# Edits to a nanobody modelled against a YCII-related domain-containing protein

Target, a bacterial YCII-related domain-containing protein or one domain of it: MYYLLFYDYVEDILERRTPYRAEHLALAQAAHERGELLMVGALAEPVDGAVFIFKTESPEPIEAFVHNDPYVRHGLVTAWRIRPWTVVIGG

Starting nanobody (both chains are numbered sequentially): QVQLVESGGGLVQAGGSLRLSCAASGFTFRIPIMRWYRQAPGKEREWVAAIITSDGSTYYADSVKGRFTISRDNAKNTVYLQMNSLKPEDTAVYYCNVLADVAKYEARTYWGQGTQVTVSA

This is the structural model for those sequences.
């Protein structure tokens, strides 16, 4: 099943992420290597959020990813949500 | 509706202790992460500590490690900050912050109004 994970970021995310960025990217890279995370990117103009594309059996592994993320733990993510996503083209 | 109410702030001499409390009410879903922040006069708000409610894991800013302890009473939806060996540099407004579920797979951040801590030399 395809899922979208949305993050909303704090206003100063580009400066404030610096101490946590390596661990954050390592977490995402590990999920990608397991075939769970297909693609992730930051929104631009402005950089105020991110979109993750997951393919998993259920939302629970994605929720675990969120709770293990140093961006979430240290309050850089002000809101998150997971939505099931019906892919019409590209899936 | 949803509220975060901090208490326990005050004036204390350097080397002293205070215990801050933050009572969370009106939340219908769980609160996976509870945190403390502080803001000193003329400075940006900074993160102090966090607790993960599911397993009790705690995390601290380097400036407070070994002096401050975050804890939670799961039954009361209350987070505490035990502040020991206080220094004048710890003078700030202390804010409670939570990442709370608002639906099964959705969470948002909420802030309290803050409580003043003043540490005199």

All structures and effects described here came from computation, and none was measured experimentally.

## L99Y

The L99Y variant's affinity was estimated to be far lower than that of the starting design. Leu99, in the binder's CDR3, had packed against Trp80 on a target strand. With tyrosine there, the complex could not be modelled reliably, suggesting that the space suited leucine better than a longer, rigid ring.

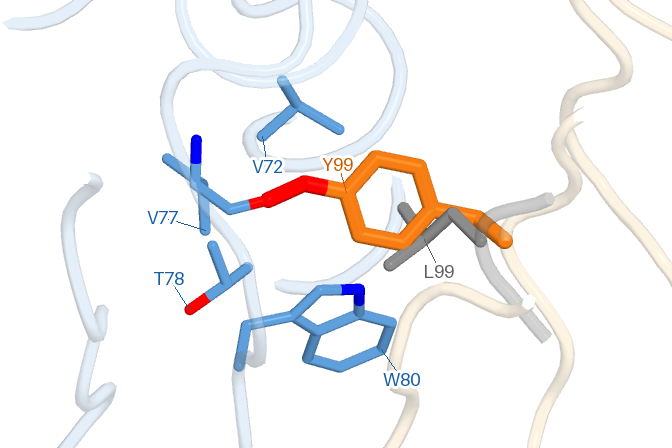
L99Y near target Val72, Val77, Thr78 and Trp80, with the old side chain gray, the new one orange and the target blue. Dashes in these pictures mark polar contacts in a single prediction; the discussion ignores those that don't recur across predictions.

## A107P

A107P sharply reduced predicted binding relative to the starting design, leaving no dependable binding mode. Ala107 in CDR3 had rested against target Trp80 and hydrogen-bonded with it backbone to backbone. Proline lacks an amide hydrogen and restricts the backbone, so it may have disrupted this strand-like pairing.

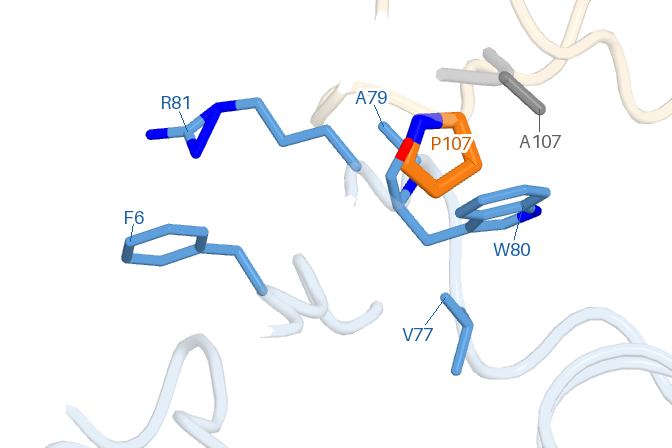
A107P laid onto the earlier design's pose, with target Phe6, Val77, Ala79, Trp80 and Arg81.

## K104H

Once K104H was introduced, the nanobody was predicted to bind neither more tightly nor more weakly. Lys104 in CDR3 had only grazed target Glu63, and histidine made no persistent contact, so little appeared to be at stake. The starting design was kept.

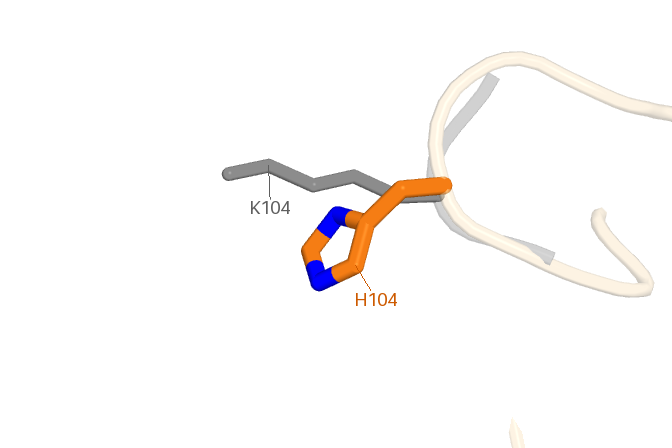
K104H, with no target residue close enough to be drawn.

## Y59W, D101E and Y105W

The variant with Y59W, D101E and Y105W engaged the target about as strongly in the model as the starting design did, and was not carried forward. In CDR2, Trp59 kept the tyrosine's packing on target Arg73 but lost its hydrogen bond. In CDR3, Asp101 had only brushed target Trp80, whereas Glu101 lay near the like charge of target Glu63.

The binder's Trp105 preserved the packing on target Pro59, Glu63 and Ile82 and the backbone bond to Ile82, and also reached Glu60. Small gains and losses may have cancelled.

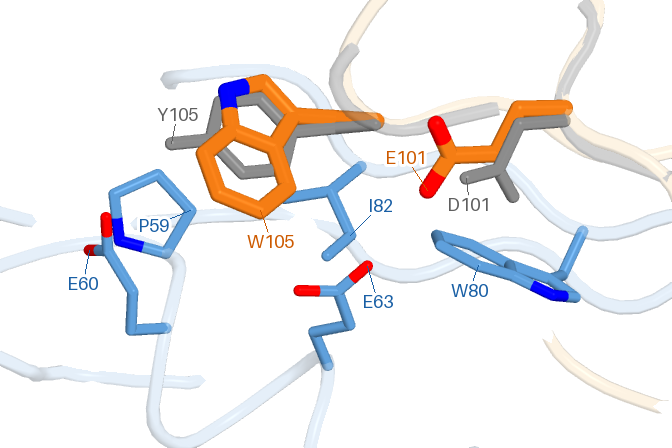
Y105W and D101E with target Pro59, Glu60, Glu63, Trp80 and Ile82.

## A50K, L99F and Y105L

Together, A50K, L99F and Y105L were predicted to disfavor complex formation strongly, and no reliable complex emerged. A50K put a long, positive side chain in CDR2 where alanine had lightly touched target Arg73, also positive. L99F placed a ring beside target Trp80, while Y105L removed the ring that had covered target Pro59, Glu63 and Ile82. Any of these could have contributed.

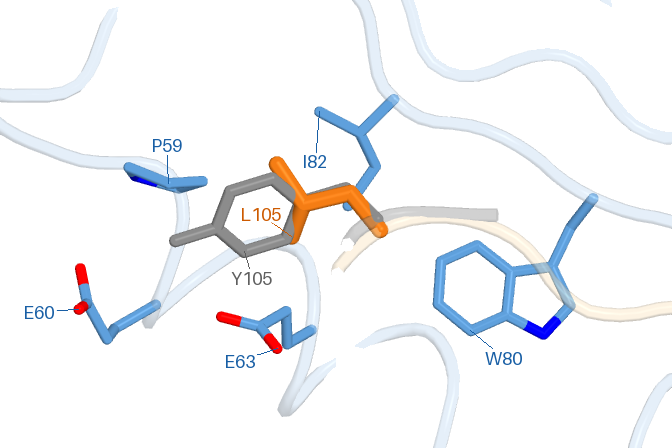
Y105L with target Pro59, Glu60, Glu63, Trp80 and Ile82.

## A107L

On this prediction, A107L would make binding much weaker than in the starting design. Leucine, unlike proline, could still donate a backbone hydrogen bond, yet the binder's placement again became uncertain. This suggested that alanine's small size also mattered beside target Trp80.

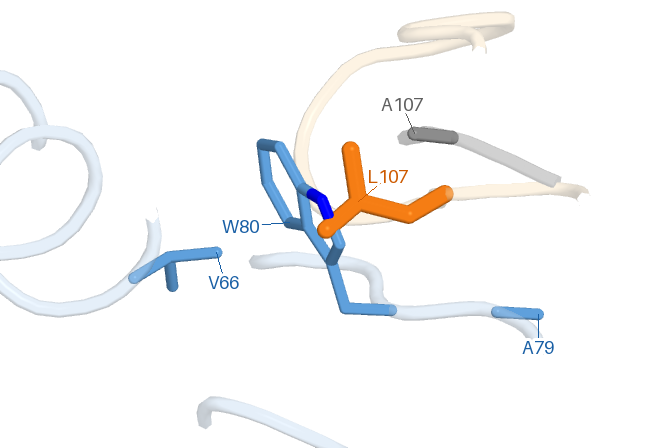
A107L superposed on the earlier design's pose, with target Val66, Ala79 and Trp80.

## L99W

The L99W variant's estimated affinity fell far below that of the starting design, with no trustworthy arrangement of the two chains. As with tyrosine, a large aromatic group probably did not fit where the binder's leucine had met target Trp80.

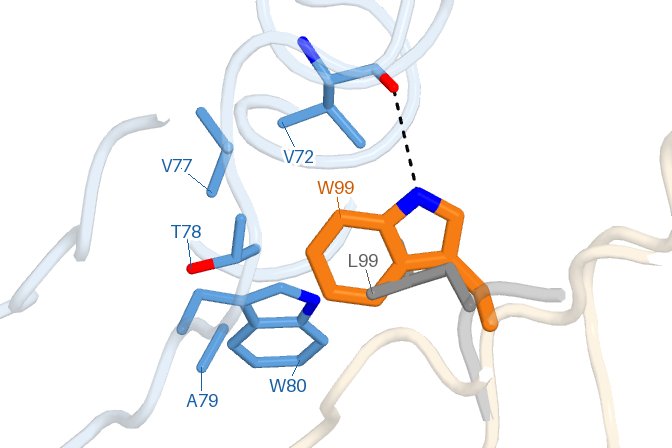
L99W with target Val72, Val77, Thr78, Ala79 and Trp80.

## A107K

A107K greatly reduced computed binding relative to the starting design, and the model settled on no convincing complex. Lysine brought length and charge to the spot where alanine had lain against target Trp80. Since uncharged leucine had fared similarly, bulk was the simpler explanation.

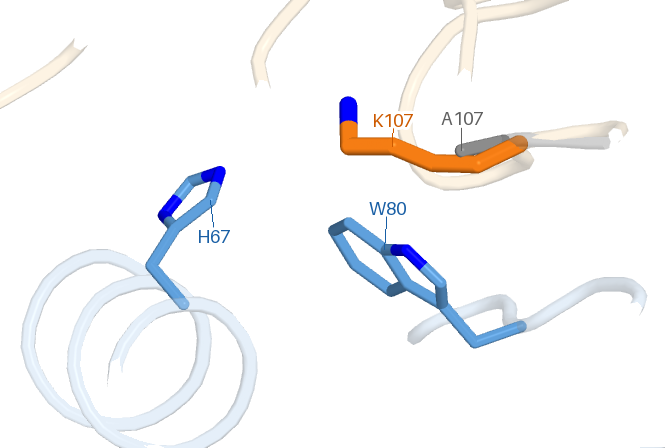
A107K with target His67 and Trp80.

## R35G, L99D and Y105F

With R35G, L99D and Y105F introduced, the nanobody became a far weaker binder in the prediction and had no well-defined position on the target. R35G removed the CDR1 side chain that had hydrogen-bonded to the backbone of target Val72 and Arg73. L99D put a charge at the hydrophobic contact with target Trp80, and Y105F removed only a hydroxyl. The first two were chemically more drastic, but their effects were not separated.

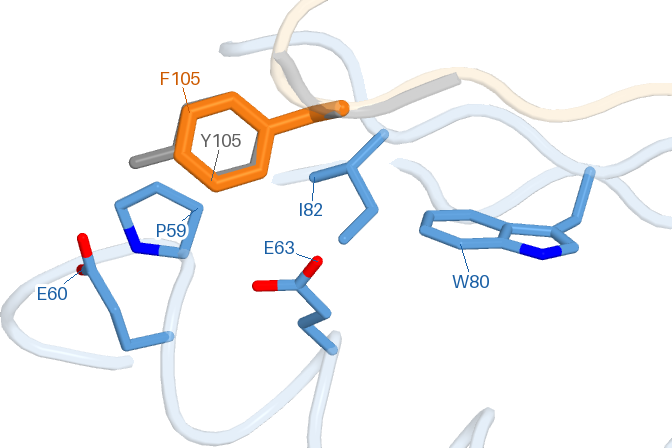
Y105F with target Pro59, Glu60, Glu63, Trp80 and Ile82.

## R30K, P32L and I33E

The variant carrying R30K, P32L and I33E was modelled as engaging the target far less strongly than the starting design, without a credible binding mode. In CDR1, Arg30 had formed a salt bridge with target Glu63, Pro32 had packed on His67, and Ile33 on Val72. Placing glutamate against the nonpolar valine was a plausible cause, although this variant could not single it out.

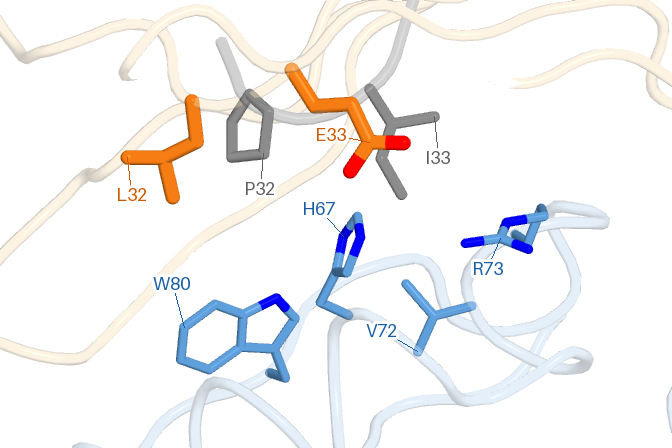
I33E and P32L with target His67, Val72, Arg73 and Trp80.

## L99G

L99G was predicted to disfavor complex formation, though less severely than the aromatic replacements. Glycine lost the packing on target Trp80. New contacts, from binder Ile33 to target Arg73 and from binder Arg35 to target Gly75, apparently did not compensate. A gap at position 99 thus seemed easier to tolerate than excess bulk. The starting sequence remained the best design so far.

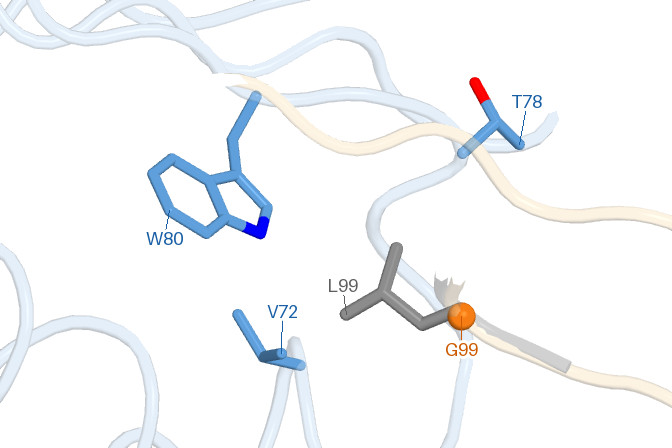
L99G with target Val72, Thr78 and Trp80.

## F29R, I52L and K104E

On this prediction, F29R, I52L and K104E together would make binding stronger. In CDR2, Leu52 packed against target Arg73, which isoleucine had hardly reached, perhaps because leucine branches farther from the backbone. Position 29 in CDR1 made no lasting contact before or after, and Glu104 lost the lysine's marginal contact with target Glu63. The new packing offered a possible explanation, but no variant isolated it. All three edits were carried forward.

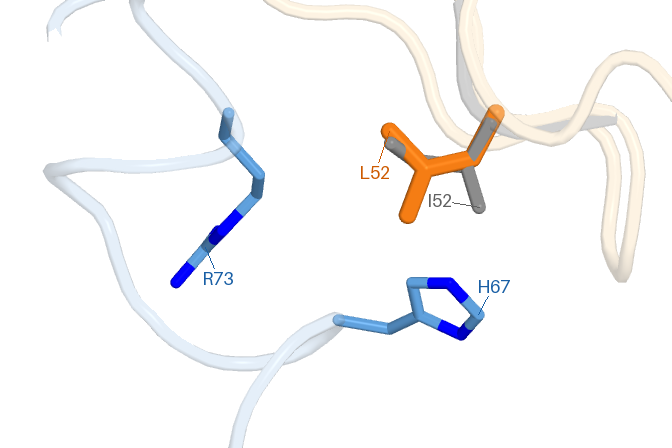
I52L with target His67 and Arg73.

## D101K

The D101K variant's affinity was estimated to be higher than that of the best design so far. In that design, the binder's Asp101 sat near Glu63 on a target helix, bringing like charges together. Lysine formed a salt bridge with the same residue, presumably turning repulsion into attraction. The edit was kept.

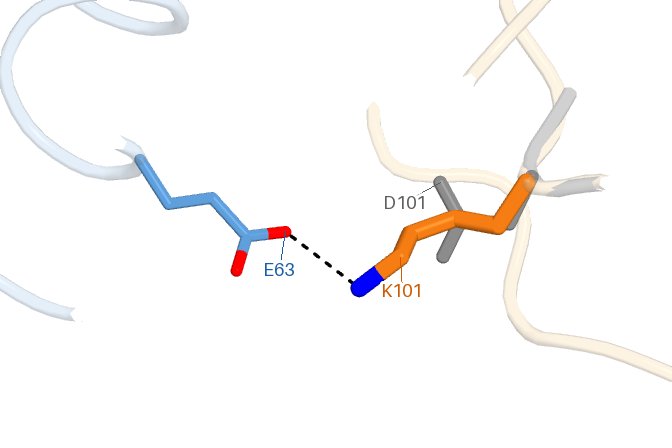
D101K with target Glu63.

## P32L

P32L improved predicted binding over the best design so far and was retained. Leucine packed on target His67, as proline had, while binder Leu99 lost its packing on target Trp80. These contacts did not explain the gain, though leucine may have fitted the histidine better or freed the CDR1 backbone. Its earlier appearance with R30K and I33E, in a different background, had given no sign of this benefit.

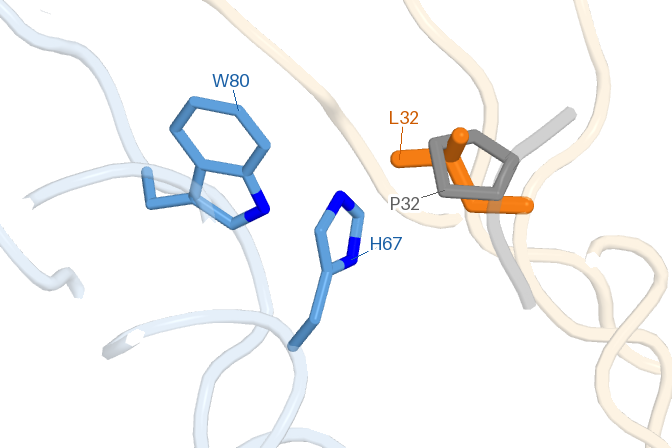
P32L with target His67 and Trp80.

## R29Y

Once R29Y was introduced, predicted binding was about the same as for the best design so far. Neither arginine nor tyrosine at this binder position held a contact with the target. A hydrogen bond appeared between binder Ser54 and target His67 without evident benefit, and Arg29 was kept.

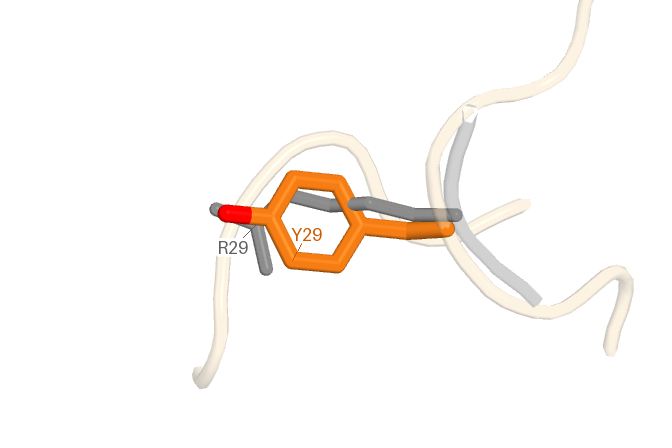
R29Y, with no target residue near enough to be shown.

## R29F, K101Y and A107S

The variant with R29F, K101Y and A107S was computed to engage the target far less strongly than the best design so far, and was set aside. The restored Phe29 still made no stable contact. Tyr101 gave up the salt bridge, instead hydrogen-bonding to target Glu63 and His67 and packing on Glu63 and Trp80. Ser107 kept alanine's interactions with target Trp80 and added a hydrogen bond to it.

The added contacts therefore did not translate into better predicted binding. Losing the charge pair or crowding position 107 may have outweighed them, but neither edit was tested alone.

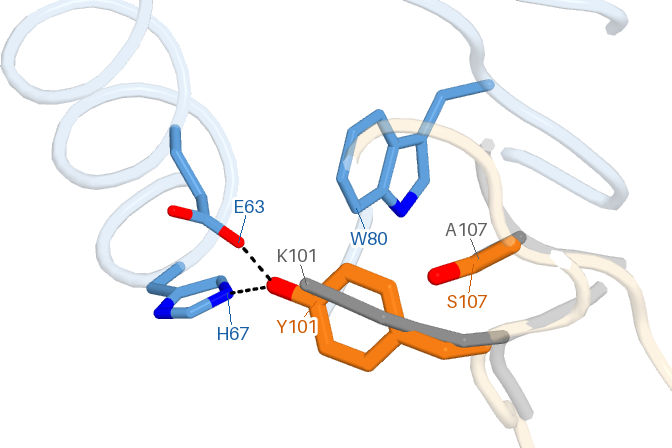
A107S and K101Y with target Glu63, His67 and Trp80.

## The resulting design and what the target favors

The best design overall combined F29R, P32L, I52L, D101K and K104E. It was predicted to bind far better than the starting design, with a confidently modelled interface.

Its sequence was: QVQLVESGGGLVQAGGSLRLSCAASGFTRRILIMRWYRQAPGKEREWVAAILTSDGSTYYADSVKGRFTISRDNAKNTVYLQMNSLKPEDTAVYYCNVLAKVAEYEARTYWGQGTQVTVSA

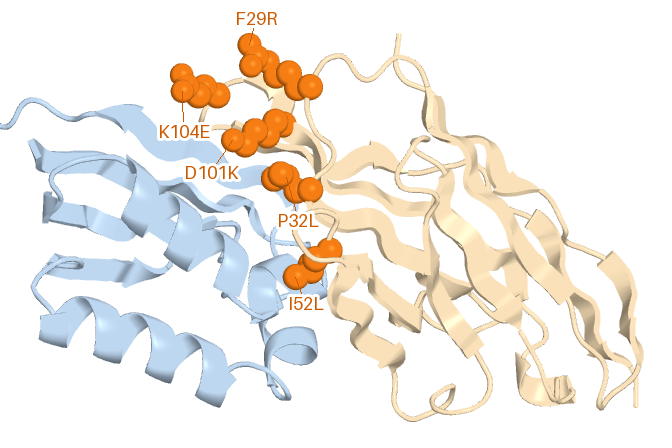
The whole final complex, with the target pale blue, the binder pale orange and side chains that differ from the start as orange spheres.

The predictions favored a CDR3 running along the target's strand, with backbone hydrogen bonds from binder Tyr105, Ala107 and Thr109 to target Ile82, Trp80 and Thr78, respectively. Position 107 did best as alanine, and proline or long side chains there were strongly disfavored. Position 105 carried an aromatic ring over target Pro59, Glu63 and Ile82, with tryptophan tolerated in one combination. Leucine was preferred at 99 over large rings or glycine, although its contact with target Trp80 did not persist.

On the target's helices, the models favored a positive side chain at binder position 101 facing Glu63, and leucine at 32 against His67. Binder Ile33 supplied nonpolar packing on target Val72, Arg35 bonded to the nearby target backbone, and Tyr59 packed on target Arg73. Framework Tyr37 and Trp47 met target His74 but were never varied. Leu52 had support only as part of a combination, and its packing was not evident in the final model, while positions 29 and 104 appeared permissive. Overall, the predictions favored preserving the backbone pairing, complementing target Glu63 with a positive charge, and avoiding extra bulk at binder positions 99 and 107.